# Reading a minibinder interface on an NTF2 fold protein

Our target is an NTF2 fold domain-containing protein from Pseudomonadaceae, and our binder is a miniprotein of 64 residues.

Here is the target: MSKSALLLIPFIVGAANADSTCPETQASQAMAVTSSIHAIKIAKSAMLKIYEPEYLAGFEPFAAEKTNNIWHVHGTLLPEMLGGTPESEVCATTGEVLETYHSQ

And here is the starting binder: RRVEYLAKVAPAERVDDEKLRRARERFAERLRALGARSMRASAFREDGFVYYDLDVTWPDDDDQ

Co-folded model of the target and the binder:
């Protein structure tokens, strides 16, 4: 890999980005996740590795909001419930799931 | 402010109009209890399941 120059060696910045799981842009490729619906599908697949389907169903519907290049996906908490919902962050650039957790 | 939601309803072979209607009502009740102003729901089928794509309108902070 070259730390070509541009960006400080584009790859060095990209090596910083190579250590980063969600680069801000992909110069020669389209973004992997361009809609909230797609982000939700990816996130729920990751949540299913942790939670039972019936548990996740209790938090339907799910929404996603993008800040910069990261989709934040979360369930819906009923007013009478305590705690939080399953949540996940999906990299819009690569489609990778960066984190899956339960909010409080 | 508009937020799009996705909800999984049921395997396509086990869904009928009544199940779709009840699911839509349940999601509407949940979102309205949280302060949503309106909801438009569109059912679609993908990968053997039926889903709702929900287009939900929330009050703006200044529109209280």
């Amino acid at each position: 890999m070259s730390k070509s120059a541009l960006l400080l060696i584009p790859f060095i910045v990209g090596a910083a980005n190579a250590d980063s799981t969600c680069p801000e842009t992909q110069a020669s490729q389209a973004m992997a996740v361009t809609s909230s619906i797609h982000a939700i599908k990816i996130a729920k697949s990751a949540m299913l590795k942790i939670y039972e389907p019936e548990y996740l169903a209790g938090f339907e519907p799910f929404a996603a909001e993008k800040t910069n290049n990261i989709w934040h996906v979360h369930g819906t908490l009923l007013p009478e419930m305590l705690g939080g919902t399953p949540e996940s962050e999906v990299c819009a650039t690569t489609g990778e799931v960066l984190e899956t957790y339960h909010s409080q | 402010r508009r937020v799009e939601y996705l909800a999984k309803v049921a395997p396509a072979e086990r869904v009928d109009d009544e199940k779709l209607r009840r699911a839509r009502e349940r999601f509407a009740e949940r979102l309205r209890a949280l302060g949503a102003r309106s909801m438009r729901a569109s059912a679609f089928r993908e990968d053997g399941f039926v889903y709702y794509d929900l287009d939900v309108t929330w009050p703006d902070d200044d529109d209280q």

Every structure and every verdict on binding here comes from computation, with no experiment behind it.

Let's look at the site. The target offers a helix carrying S36, I37, I40 and K41, a stretch from A57 through E60 and P61 into a strand at F62 and A63, and a loop from T76 to P79. The binder lays its first strand alongside the target's, with a backbone hydrogen bond from its L6 to the target's F62. Its helix lies over the target's P61 and reaches the loop.

We compare each variant with the working design, the best one so far. Substitutions are always in the binder.

## The first strand and the helix

We begin with R1M and L31F. R1 has no steady contact with the target, while L31, in the helix, rests on the target's P61. The result is a large predicted loss, and the binder can no longer be placed with confidence. Phenylalanine may be too bulky beside the proline, though we cannot separate the two substitutions.

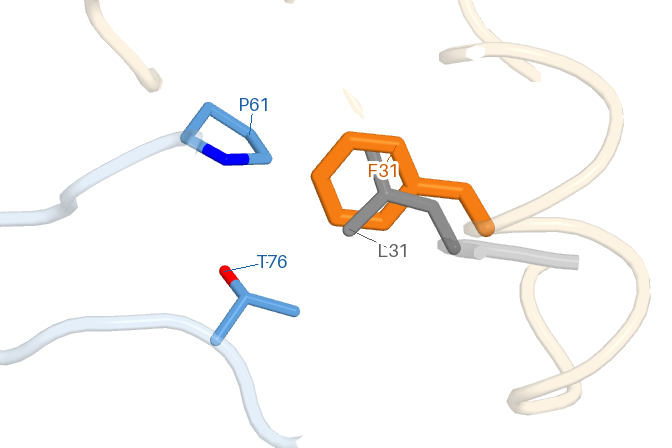
L31F beside target P61 and T76, with the old side chain in gray, the new one in orange and target residues in blue. Only one of the repeated predictions is pictured each time, with dashes for its possible hydrogen bonds; some don't hold up in repeat predictions, and the text doesn't count them.

Next come E4P, L6W and R30Y. E4 hydrogen-bonds to the target's S36 and touches I37. L6 nestles against the target's I37, I40 and K41, and R30 hydrogen-bonds to the target backbone at G58 and E60. Together they bring a large predicted loss, with no reliable binding arrangement. Proline removes a strand's backbone NH, tryptophan needs more room than leucine, and tyrosine cannot donate hydrogen bonds as arginine does. Any of these could contribute.

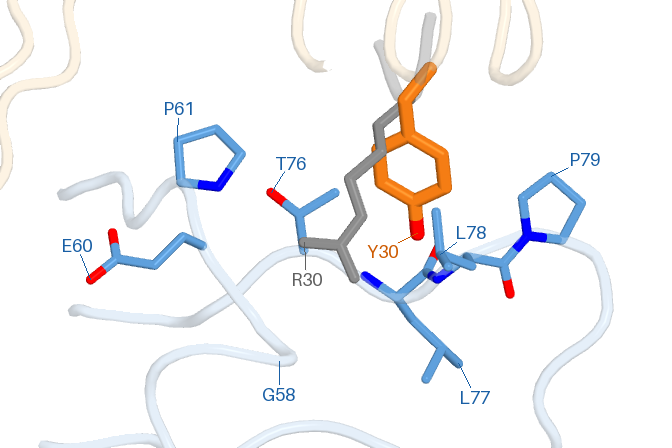
R30Y, with the variant overlaid on the earlier pose, near target G58, E60 and L78.

Now take A7H with E46Q. A7 sits against the target's E60 and P61, and E46 forms a salt bridge with the target's K41. Again the predicted loss is large, and the binder's position is uncertain. Histidine may crowd the space alanine occupies, and neutral glutamine cannot keep the charge pairing.

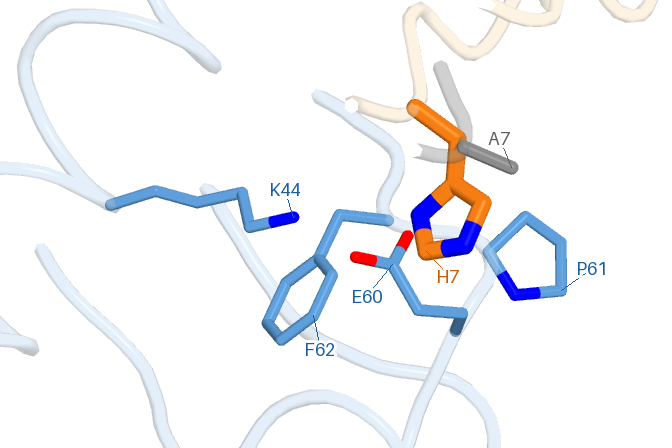
A7H, with the variant overlaid on the earlier pose, near target E60, P61 and F62.

## Around the target's E60, P61 and K41

The next variant pairs K8Q with D61E. K8 makes a backbone hydrogen bond to the target's E60, and the binder's D61 lies in a loop with no lasting target contact. This is a predicted gain, and it becomes the working design. Q8 keeps the hydrogen bond and the binder's E61 stays clear of the target, so the contacts do not explain the improvement.

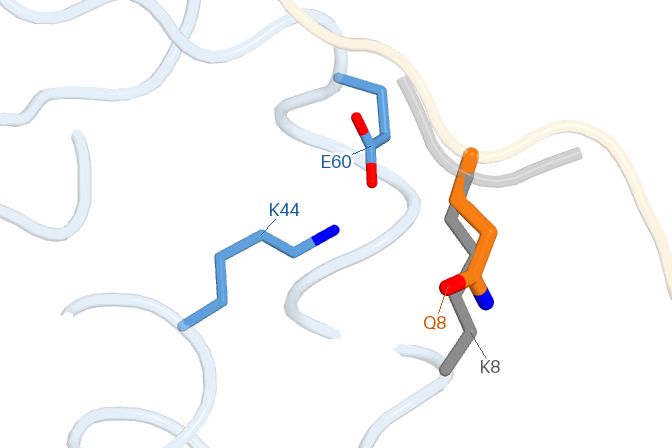
K8Q near target K44 and E60.

To that we add E13D, F27Y and Y51W. F27 lies against the target's E60 and P61, while E13 and Y51 make no steady contact. We get another predicted gain and carry all three forward. Y27 keeps the same neighbors, D13 remains off the interface, and W51 now reaches the target's K41, although E4 loses its hydrogen bond to the target's S36. Tryptophan's broad ring suits the hydrocarbon stem of a lysine, which may help, but we have no variant testing it alone.

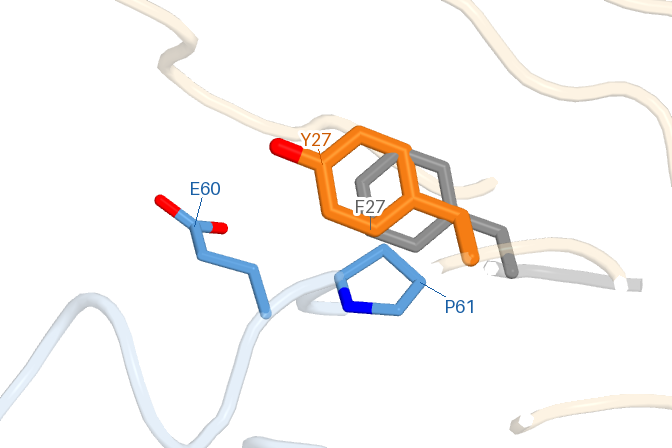
F27Y beside target E60 and P61.

What about A7K and L54I? The binder's A7 and L54 both touch the target's P61, and A7 also meets E60. The predicted loss is large, and no dependable complex emerges. Lysine might seem a natural partner for that glutamate, but its length may not fit, and isoleucine's branching could also disturb the packing.

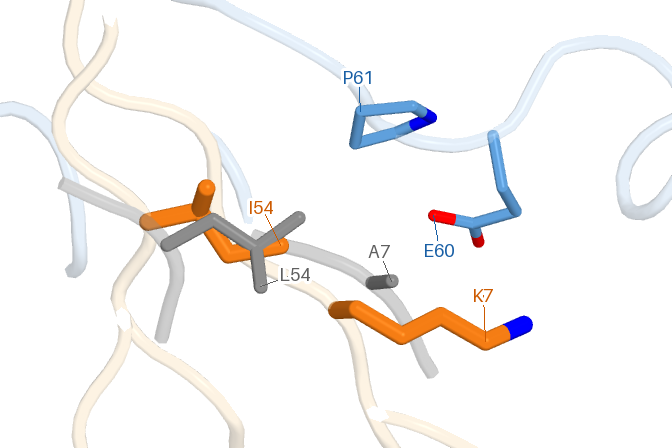
A7K and L54I near target E60 and P61.

We turn to R26L in the helix and V50A in the third strand, where neither original residue holds a target contact. The pair gives a predicted gain and joins the working design. The new residues stay off the target too, but the binder's R30 shifts a backbone hydrogen bond from the target's G58 to A57 and now leans on G58. Any benefit is presumably indirect, perhaps through how the helix settles.

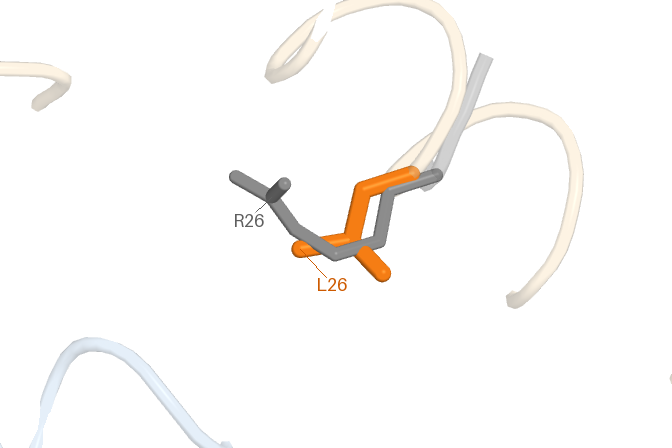
R26L, with no target residue close enough to draw.

Then we try A7S and F44H. A7 still sits by the target's E60 and P61, and the binder's F44 touches the target's K41. Here we see a large predicted loss. The binder docks differently, with S7 hydrogen-bonding to the target's S36 and to the backbone of A64, while H44 has no steady partner. Both substitutions add polarity, which may weaken the original packing. New hydrogen bonds need not mean a better design.

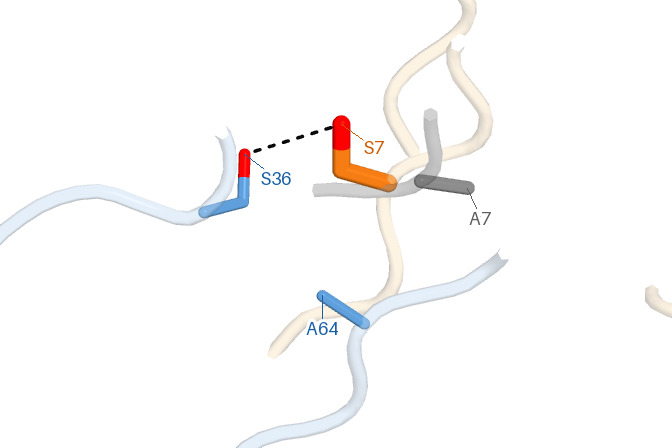
A7S near target S36 and A64, with the old binder overlaid on the new pose.

## The strand edge and the packing beside it

Consider E4K and W58F. E4 touches the target's I37, and the binder's W58 has no regular target contact. The prediction is essentially unchanged, so we keep the working design. K4 only grazes the target's S36, I37, F62 and A63, the binder's F58 makes no steady contact, and its L34 picks up the target's T76. Tolerating a charge reversal suggests that position 4 depends little on its charge.

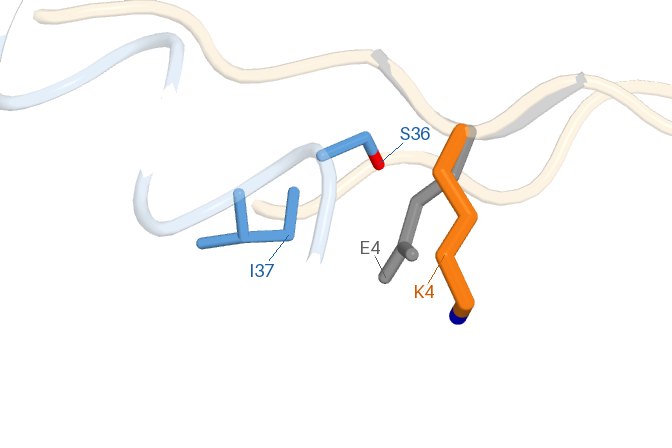
E4K near target S36 and I37.

A7Y and L31V both replace residues that rest on the target's P61. They produce a large predicted loss and leave the docking unresolved. Tyrosine may overfill one spot while valine underfills the other.

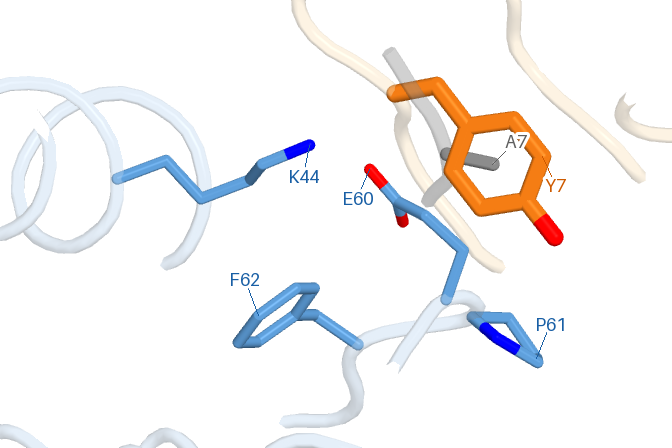
A7Y near target E60, P61 and F62.

Now we combine E4P, Q8K and L31M, at positions that meet the target's I37, E60 and P61 respectively. The outcome is a predicted loss, though a smaller one. P4 only brushes the target, K8 keeps the backbone hydrogen bond, and M31 still touches the target's P61. Proline may strain the strand, and Q8K undoes part of a pair that helped. Since the complex survives, E4P alone probably did not cause the earlier collapse.

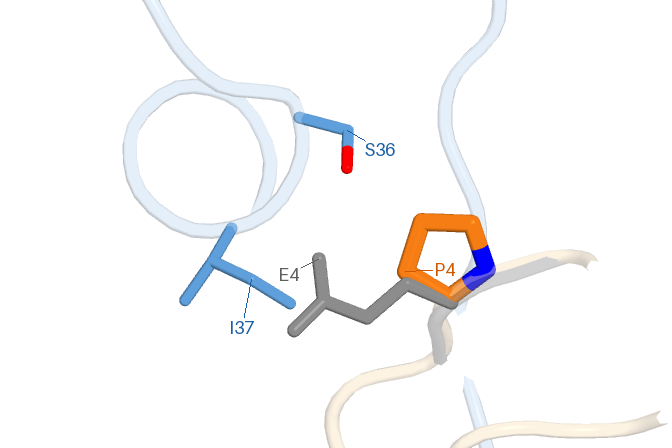
E4P near target S36 and I37.

## The helix and the target's loop at L78

Our next variant carries Y27T, L34A and E46P. Y27 covers the target's E60 and P61, L34 meets its L78 and P79, and E46 pairs with its K41. A large predicted loss follows, with no trustworthy placement. The likely costs are less packing surface on the helix, a missing salt bridge and a proline within a strand.

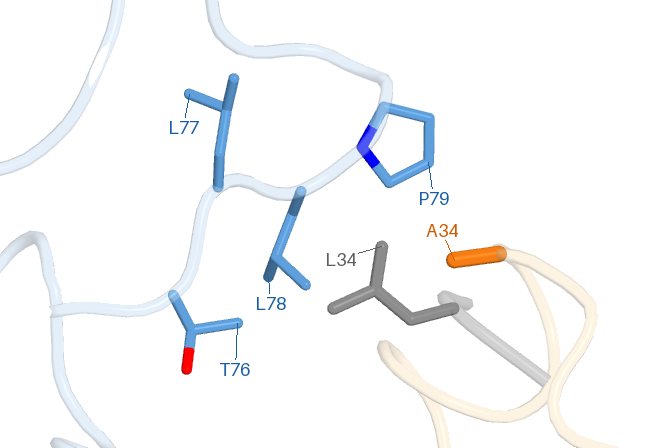
L34A near target L78 and P79.

A7I and L34I change the residues facing the target's E60 and P61 and its L78 and P79, respectively. This too is a large predicted loss, without a settled complex. Isoleucine is much bulkier than alanine, and its branch near the backbone suits a helix less well than leucine's shape does.

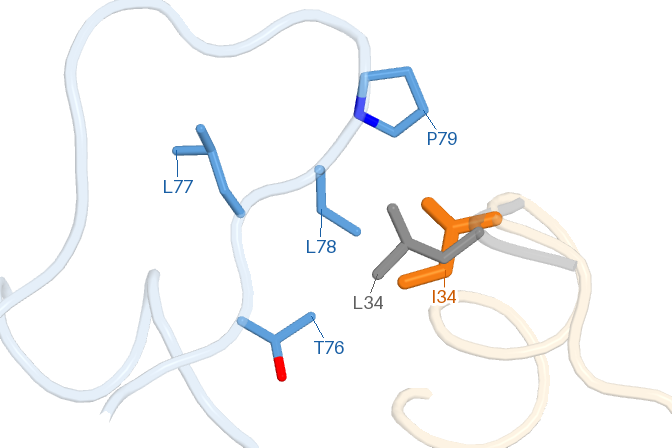
L34I near target L78 and P79.

At the same two contacts, we try A7V and L34Y. The predicted loss is again large, and the binder finds no convincing position. Even valine may be too big at position 7, although tyrosine could equally crowd the target's loop.

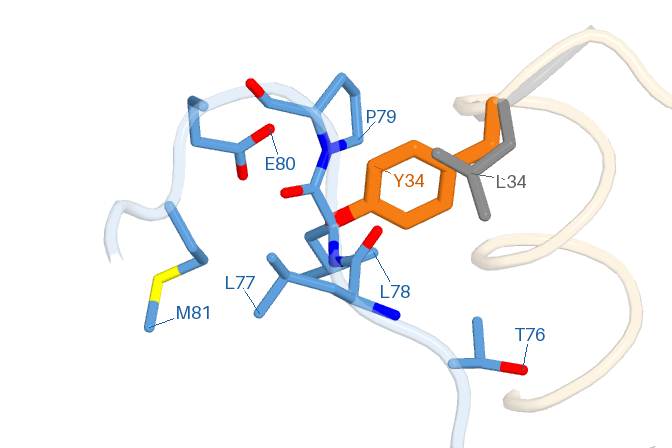
L34Y, with the variant overlaid on the earlier pose, near target L78, P79 and M81.

Next are E4M, L6M and L34V. E4 touches the target's I37, L6 sits against its I37, I40 and K41, and L34 meets its L78 and P79. These give a predicted loss, short of a collapse. M4 makes only glancing contact, M6 preserves leucine's contacts and backbone bond, and V34 touches the target's T76 and L78 but loses P79. Valine's shorter reach or methionine's flexibility could loosen the fit.

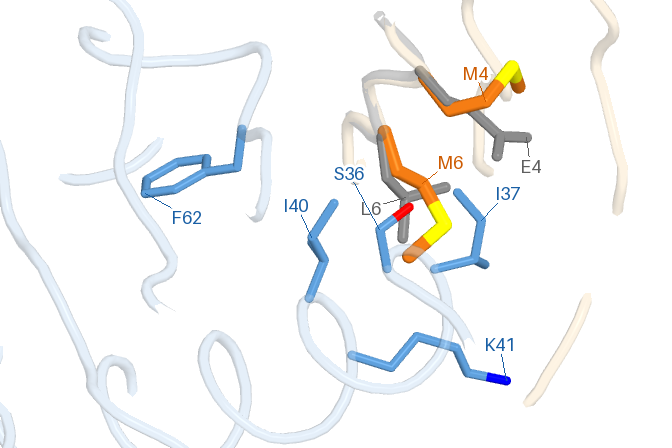
L6M and E4M near target I37, I40, K41 and F62.

We also test R30N with L31V. R30 hydrogen-bonds to the target backbone at A57 and E60 and touches G58 and L78, while L31 rests on the target's P61. The pair incurs a large predicted loss. N30 retains only the contact with the target's L78, and V31 loses its steady contact. Both side chains seem too short to span the gap.

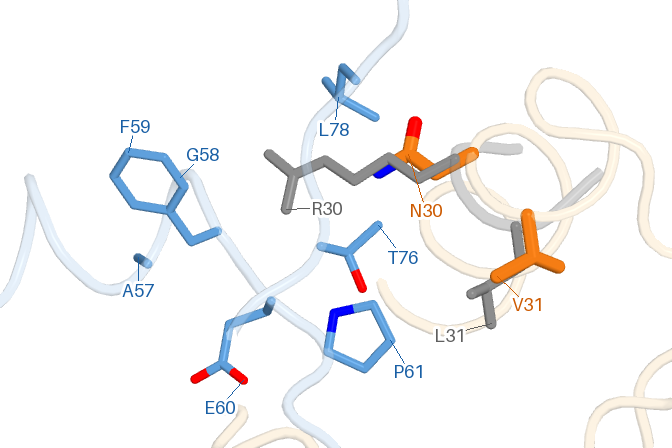
R30N and L31V near target A57, G58, E60, P61 and L78.

## What this target asks for

The best design overall carries K8Q, E13D, R26L, F27Y, V50A, Y51W and D61E. It shows a large predicted gain over the start, with a confidently modelled interface.

Here is its sequence: RRVEYLAQVAPADRVDDEKLRRARELYAERLRALGARSMRASAFREDGFAWYDLDVTWPDEDDQ

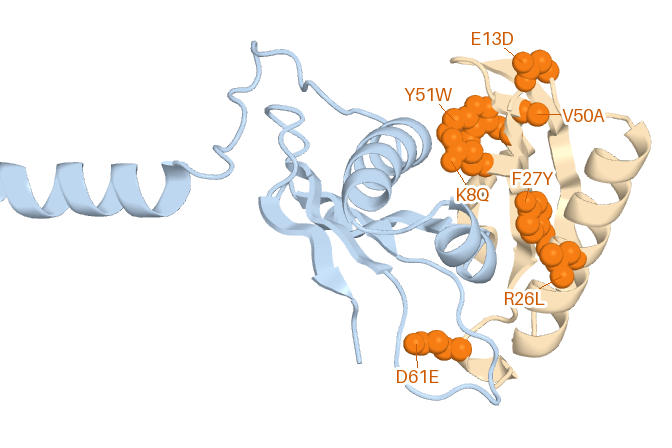
The final complex, with the target in pale blue, the binder in pale orange and side chains that differ from the start as orange spheres.

Because substitutions always came in groups, our lessons about single positions are inferences. The predictions favor a first strand paired with the target's, with Y5 against the target's P61, F62 and A63, and leucine at position 6 against its I37 and I40. They favor alanine at position 7, since every variant replacing it suffered a large predicted loss.

Around the target's P61, they favor an aromatic ring at binder position 27 and leucines at 31 and 54. Arginine at 30 supplies the reach and hydrogen-bond donors for the target's backbone, and leucine at 34 fits its L78 and P79. The target's K41 is best served by the binder's F44 and W51 for packing and E46 for charge.

The predictions argue against adding bulk at position 7, shortening the helix's contact residues, giving up the salt bridge or putting proline into the strands. They leave more freedom at positions that lie off the interface.